The target is a bacterial DUF427 domain-containing protein.

Target sequence: MWKYTGRERPSFAEEPGPGQESVWDYPRPPEVVACDSLVEVQLGAAMLVSTRQSQRVLETASPPTYYLPPDAVDWSLLVKTADRSFCEWKGAATYWALAYDSKKVPVAWSYEGPSERFASIDGFLSCYPGRIACFVDGERVQPQPGEFYGGWVTSTIAGPVKGGPGTGHW

Starting nanobody binder, numbered sequentially like the target: QVQLVETGGGLVQPGGSLRLSCTASGFTFEILIETWYRQAPGKQRELVAVIFTSSGSTNYTDSVRGRFTISRDNTKNMVYLQMNSLKPEDTAVYYCNVDGVKSWGQGTQVTVSS

Predicted complex (target, then binder):
Amino acid sequence: MWKYTGRERPSFAEEPGPGQESVWDYPRPPEVVACDSLVEVQLGAAMLVSTRQSQRVLETASPPTYYLPPDAVDWSLLVKTADRSFCEWKGAATYWALAYDSKKVPVAWSYEGPSERFASIDGFLSCYPGRIACFVDGERVQPQPGEFYGGWVTSTIAGPVKGGPGTGHW
Amino acid sequence: QVQLVETGGGLVQPGGSLRLSCTASGFTFEILIETWYRQAPGKQRELVAVIFTSSGSTNYTDSVRGRFTISRDNTKNMVYLQMNSLKPEDTAVYYCNVDGVKSWGQGTQVTVSS
């Protein structure tokens, strides 16, 4: 069982200001919550995604991960990579790189056939904010600390967020 | 607010060379992707070149491939476009952009004319 589950904020949690939400209030196990914020993902002036129909995966200690509907994605800008991974809950992950990037560094992923809890993100695209420019309601998203995490840090969340040194137990 | 300043344009004869520079300031994020665009009178702004800062990879629109080179000086946060073997059809205002920010600089005029 997890030490932190969103039922009670730890003493080190930052107090959320007006219009903020605390990552320490997010549940464990994770939940998927529909979001109507404007989400944009851009390659220079080209729009990879523009939608108000995202899904957020919320988990204690982590910034939200935004999952974007496949019908809002310009798939001509993406190519599959050879990278694969498996999540016990979300299923097999497909990784995507920008077609213009000759080195094919993954900038996004999607899950195919996830478990019932995550069925609403089946085939949805999520992006690494540290690898491609992501915006929520016009705000440039900052990447979650740690090269392996794909959480989206915006001014609307209160931390501290998991990913930095000493936070592996969170 | 992000500010973009393009310099290095000018009048040059066909076959000549120019080097454009782009300075970006006023941002609080790590720049991931830098681009050059151009716009000729009466035409849409078109992508010319892109550089990905993390991988170092580059790409170009077909009409400039082999003639133009995009590069970056990480220590100065500057992006360059070296334009060689210039043709009259390269005449345009050239603009840089970083990570799709919605603001644009004034651009720098390139005119290729005999």

Every structure here is modelled, and each effect on binding comes from a computed interface score rather than an experiment.

## Step 1: N59F

What happens when the binder's CDR2 takes on an aromatic ring through N59F?

Result: The substitution is predicted to impair binding, so the starting design remains the running best. Binder Asn59 hydrogen-bonds to the backbone of target Tyr100, which a phenylalanine side chain cannot do. That may explain the loss, but the variant cannot be placed reliably on the target, so its contacts are unknown.

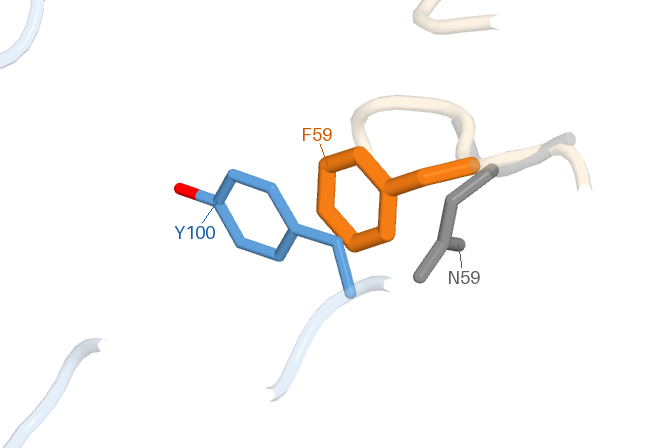
N59F beside target Tyr100, with the old side chain in gray, the new one in orange and target residues in blue. Here and below, any dashes link polar atoms that lie close in one sampled model; the discussion ignores those that don't recur across predictions.

## Step 2: F52I and S54I

How does CDR2 fare with isoleucine at two positions, F52I and S54I?

Result: The pair is superior by the score and becomes the running best. Binder Ile52 keeps the phenylalanine's contacts with target Leu98, Tyr100 and Asp101, giving up Leu43. Ser54 has no consistent partner, whereas Ile54 reaches target Val105 and Arg131, and the binder's Ser55 also meets Val105. Added nonpolar contact plausibly helps, though neither substitution is tested alone.

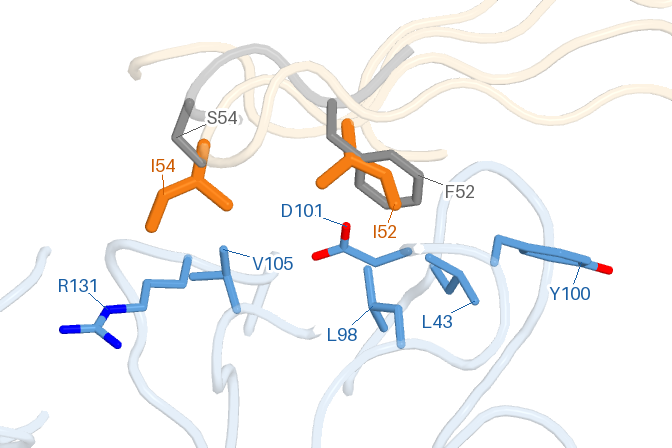
F52I and S54I among target Leu43, Leu98, Tyr100, Asp101, Val105 and Arg131.

## Step 3: I52N and S57Y

What follows from I52N and S57Y, which put an amide and a large ring into CDR2?

Result: Together they are predicted to impair binding severely, and neither is kept. In the running best, binder Ile52 lies against target Leu98, Tyr100 and Asp101, while Ser57 hydrogen-bonds to Asp101. Asparagine may be too polar for the first role and tyrosine too bulky for the second, but no dependable pose emerges to check either idea.

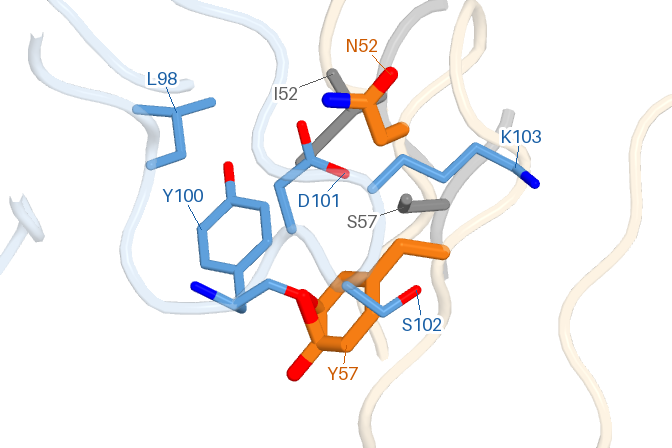
I52N and S57Y near target Leu98, Tyr100, Asp101, Ser102 and Lys103.

## Step 4: L32M and D99Y

What is the effect of pairing L32M in CDR1 with D99Y in CDR3?

Result: This design is inferior by the score and is set aside. The binder shifts on the target. Its Leu32 contacts with target Gly130, Arg131 and Ile132 give way to a Met32 contact with Leu43. Asp99 touches target Ala133 and forms a salt bridge with Arg140; Tyr99 instead meets Leu43 and Ala46 and makes a backbone hydrogen bond with Ala45.

Binder Glu30 takes over the salt bridge, but framework Tyr37 loses its hydrogen bond to the target's Ala45 backbone. The new arrangement apparently offers less than the old.

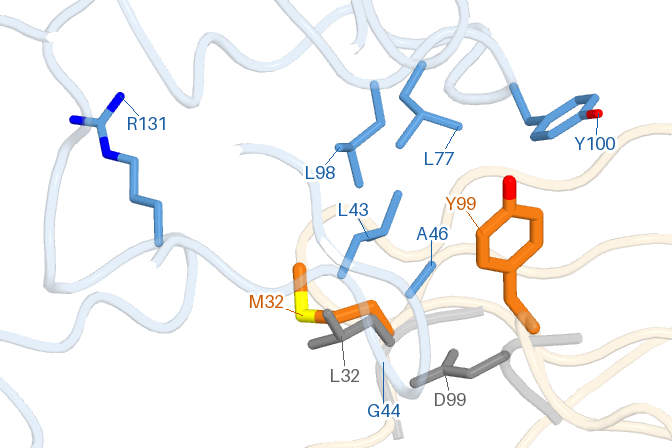
L32M and D99Y, with the old binder laid onto the new pose, near target Leu43, Gly44, Ala46 and Arg131.

## Step 5: V50I

Does a single extra methylene group in CDR2, added by V50I, make a difference?

Result: V50I is predicted to improve binding greatly and joins the running best. Binder Val50 touches target Tyr100; Ile50 keeps that contact and extends to Leu43, while framework Leu47 also settles against Tyr100. The longer side chain probably fills this hydrophobic patch more completely.

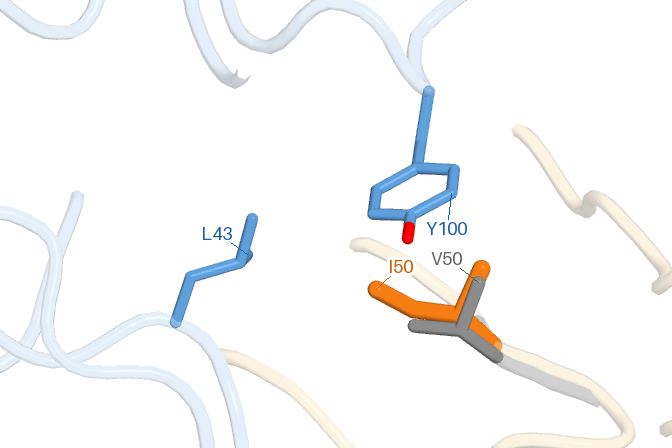
V50I with target Leu43 and Tyr100.

## Step 6: E30K

What does reversing a charge in CDR1 with E30K do?

Result: The score is essentially unchanged, and Glu30 stays. Either binder residue hydrogen-bonds to target Arg140 through its backbone, which likely explains why the side chain's charge matters so little.

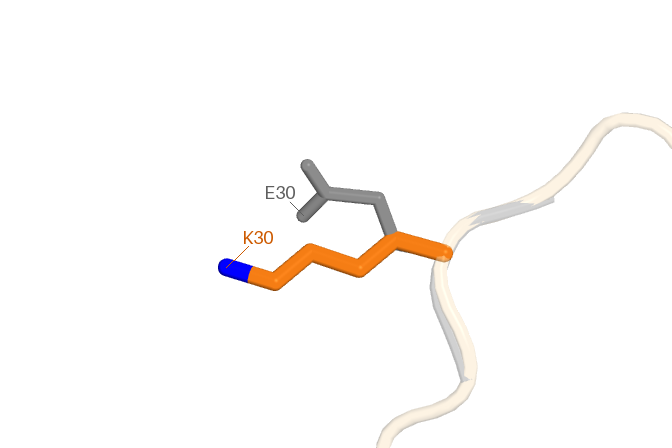
E30K, with no target residue close enough to be drawn.

## Step 7: F29Y and N97V

How does the binder respond to F29Y in CDR1 together with N97V in CDR3?

Result: The combination is predicted to improve binding and is carried forward. Binder Tyr29 rests on target Arg140 just as Phe29 does. Asn97 only grazes target Gly44 and Ala45, while Val97 sits against both. Nearby, binder Val101 gains a backbone hydrogen bond to target Gln42, although Gly100 loses its bond to Gly44 and Asp99 fits less closely against Arg140. A compact nonpolar residue may suit this small-residue loop, but the credit cannot be divided.

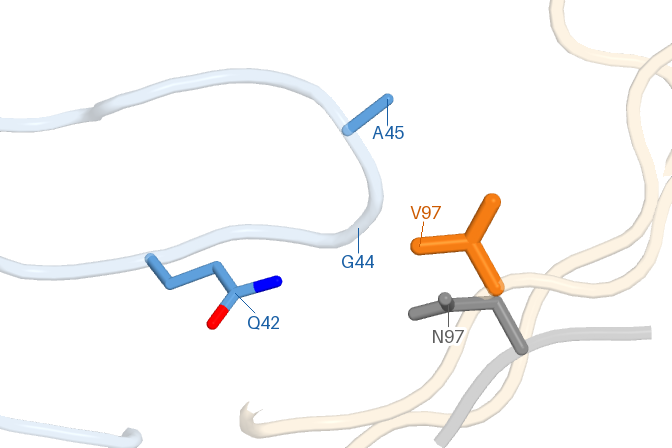
N97V near target Gln42, Gly44 and Ala45.

## Step 8: Y29F and I50V

What if Y29F and I50V return these CDR1 and CDR2 positions to their starting residues?

Result: The design is far inferior by the score, so Tyr29 and Ile50 remain. Binder position 29 touches target Arg140, and position 50 touches Tyr100, both before and after. Binder Val101 loses its hydrogen bond to target Gln42, which Lys102 now touches. These contacts explain little, but step 5 suggests that giving up Ile50 is the main cost.

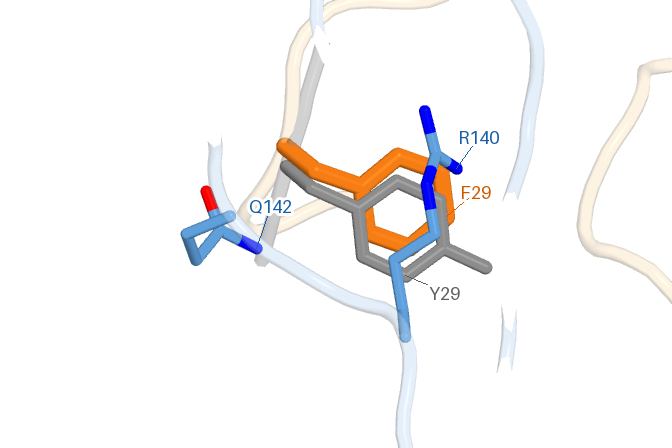
Y29F beside target Arg140 and Gln142.

## Step 9: V97K and D99T

What comes of making CDR3 more positive with V97K and D99T?

Result: A large impairment of binding is predicted, and the running best stands. Binder Lys97 still meets target Gly44 and Ala45, but brings a charge to an uncharged spot. Thr99 keeps the contact with target Ala133 while losing the salt bridge to Arg140, and binder Val101's hydrogen bond to Gln42 disappears. Either substitution could be responsible.

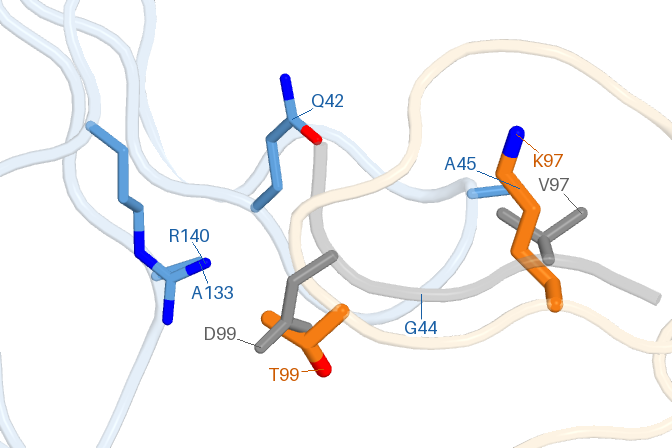
V97K and D99T among target Gln42, Gly44, Ala45, Ala133 and Arg140.

## Step 10: S55W and N59I

How do two more hydrophobic residues in CDR2, S55W and N59I, affect the design?

Result: By the score this pair is much inferior, and it is dropped. Binder Trp55 retains serine's hydrogen bonds to target Asp101 and Lys103 and reaches on to Val107 and Arg131. Ile59 still touches target Tyr100 but cannot hydrogen-bond to its backbone.

Elsewhere, binder Tyr37 loses its bond to target Ala45, Leu47 leaves Tyr100, and Ile52 leaves Leu98. Tryptophan's bulk may disturb the fit, and the lost Asn59 bond echoes step 1.

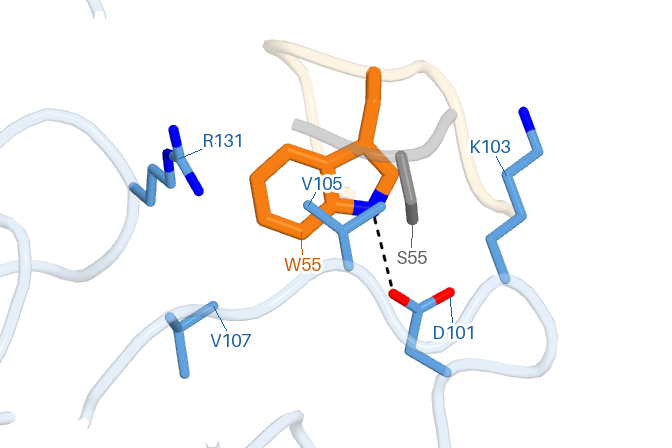
S55W among target Asp101, Lys103, Val105, Val107 and Arg131.

## Step 11: D99S and V101I

Where do D99S and V101I, both in CDR3, leave the binder?

Result: They are predicted to impair binding sharply and are not retained. Binder Ser99 trades aspartate's contacts with target Ala133 and Arg140 for hydrogen bonds to the backbone of Gln42 and Gly44. Ile101 lacks valine's backbone bond to Gln42 and finds no lasting partner. The new bonds seem not to make up for those lost.

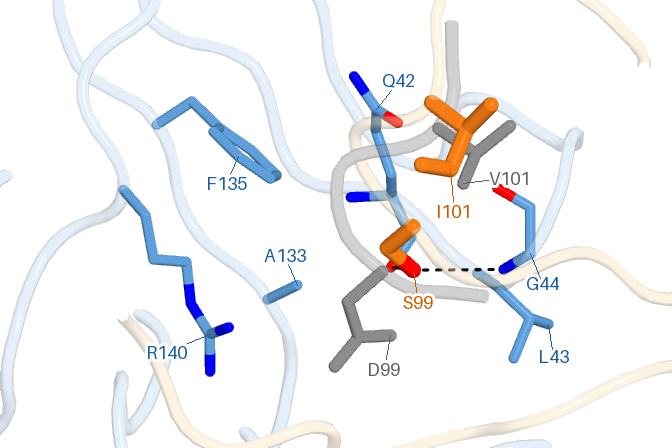
D99S and V101I near target Gln42, Gly44, Ala133 and Arg140.

## Step 12: Y29G, I33V, E34M and K102R

What happens when Y29G, I33V and E34M in CDR1 accompany K102R in CDR3?

Result: The set is superior by the score and becomes the running best. Binder Gly29 only brushes target Arg140 and Gln142, whereas tyrosine lies against Arg140. Val33 keeps isoleucine's contact with target Leu43, and neither Glu34 nor Met34 engages the target consistently. Arg102, like lysine, forms a salt bridge with target Glu40 and touches Met47. The contacts do not account for the gain, and no single substitution can claim it.

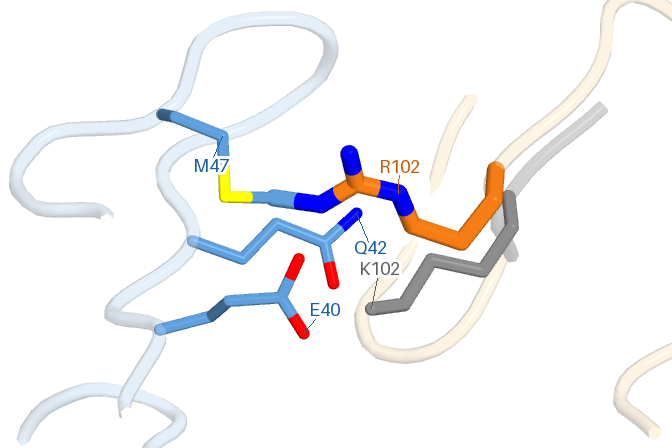
K102R with target Glu40, Gln42 and Met47.

## Step 13: L32F and V97I

What do larger side chains do, with L32F in CDR1 and V97I in CDR3?

Result: Predicted binding stays about level, and the running best is unchanged. Binder Phe32 covers target Gly130, Arg131 and Ile132 as leucine does, and Ile97 takes valine's place against Gly44 and Ala45. Binder Asp99 loses its salt bridge to target Arg140, so that bridge may be dispensable here, or its loss may be offset.

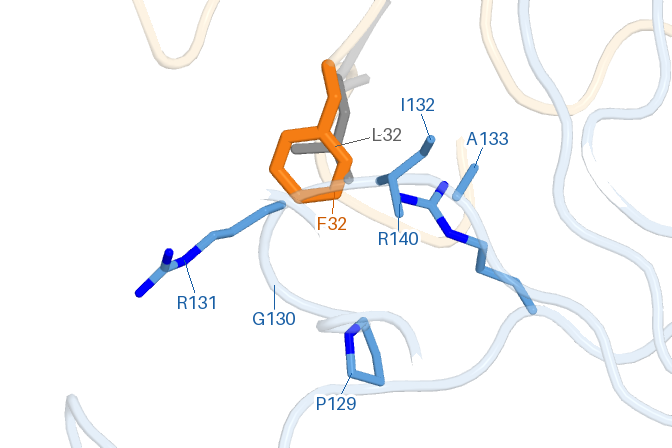
L32F near target Gly130, Arg131, Ile132 and Arg140.

## Step 14: G29V

Does it matter if G29V gives this CDR1 position a side chain again?

Result: The two designs are roughly tied by the score, so Gly29 stays. Binder Val29 makes fuller contact with target Arg140 and Gln142 than glycine does. A nonpolar group may simply gain little against these polar residues.

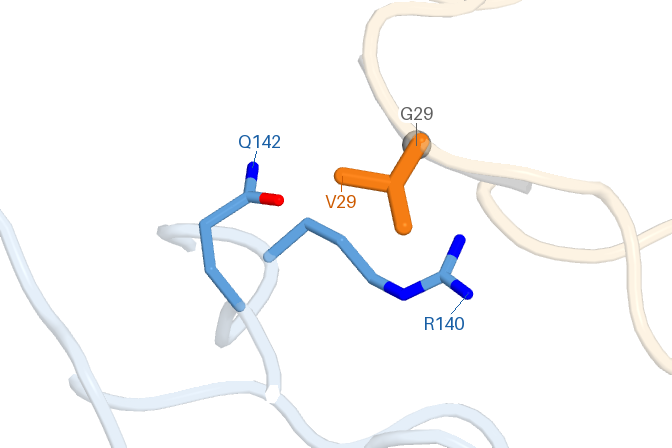
G29V beside target Arg140 and Gln142.

## Step 15: L32I

What is the effect of L32I, which swaps a CDR1 leucine for its isomer?

Result: L32I is predicted to impair binding greatly and is discarded. Binder Ile32 keeps leucine's contacts with target Arg131 and Ile132 but misses Gly130. CDR3 loosens too: binder Asp99, Val101 and Arg102 lose their links to target Arg140, Gln42 and Met47, respectively. Branching next to the backbone may fit poorly here, since leucine and phenylalanine both branch farther out.

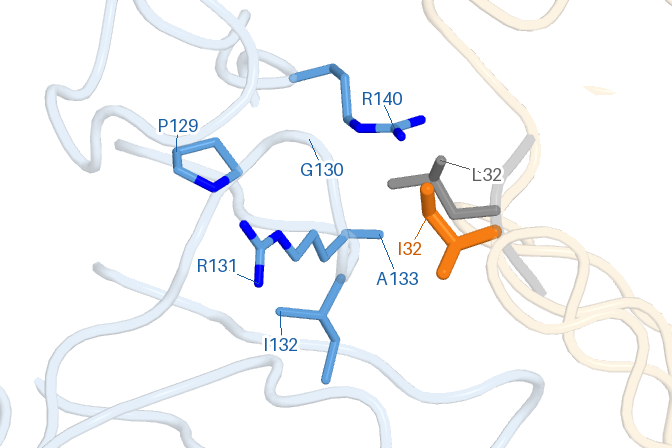
L32I near target Gly130, Arg131, Ile132 and Arg140.

## What the target wants

The best design overall comes from step 12 and is far superior to the start by the score. It carries F29G, I33V, E34M, V50I, F52I, S54I, N97V and K102R.

Final sequence: QVQLVETGGGLVQPGGSLRLSCTASGFTGEILVMTWYRQAPGKQRELVAIIITISGSTNYTDSVRGRFTISRDNTKNMVYLQMNSLKPEDTAVYYCVVDGVRSWGQGTQVTVSS

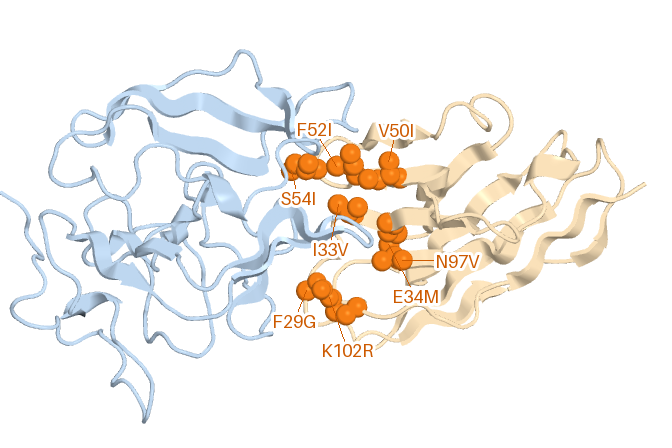
The final complex, with the target in pale blue, the binder in pale orange and side chains that differ from the start as orange spheres.

The predictions favor medium-sized hydrophobic side chains against target Leu43, Leu98, Tyr100 and Val105. Binder Ile50 has the clearest support, joined by Ile52 and Ile54. Alongside them, small polar residues supply hydrogen bonds: binder Ser55 and Ser57 to target Asp101, and Asn59 to the Tyr100 backbone.

Target Gly44 and Ala45 appear to suit valine or isoleucine at binder position 97, with framework Tyr37 and Trp104 also meeting Ala45. The target's Gly130 to Ile132 stretch accepts leucine or phenylalanine at binder position 32. The best design also pairs binder Asp99 with target Arg140 and Arg102 with Glu40, and binds Gln42 through the CDR3 backbone. Binder positions 29 and 30 seem tolerant.

The predictions argue against Val50, Ile32 and Phe59 in the binder. With less certainty, since these come only in pairs, they also disfavor Asn52, Lys97, large rings at 55 or 57, and replacing Asp99.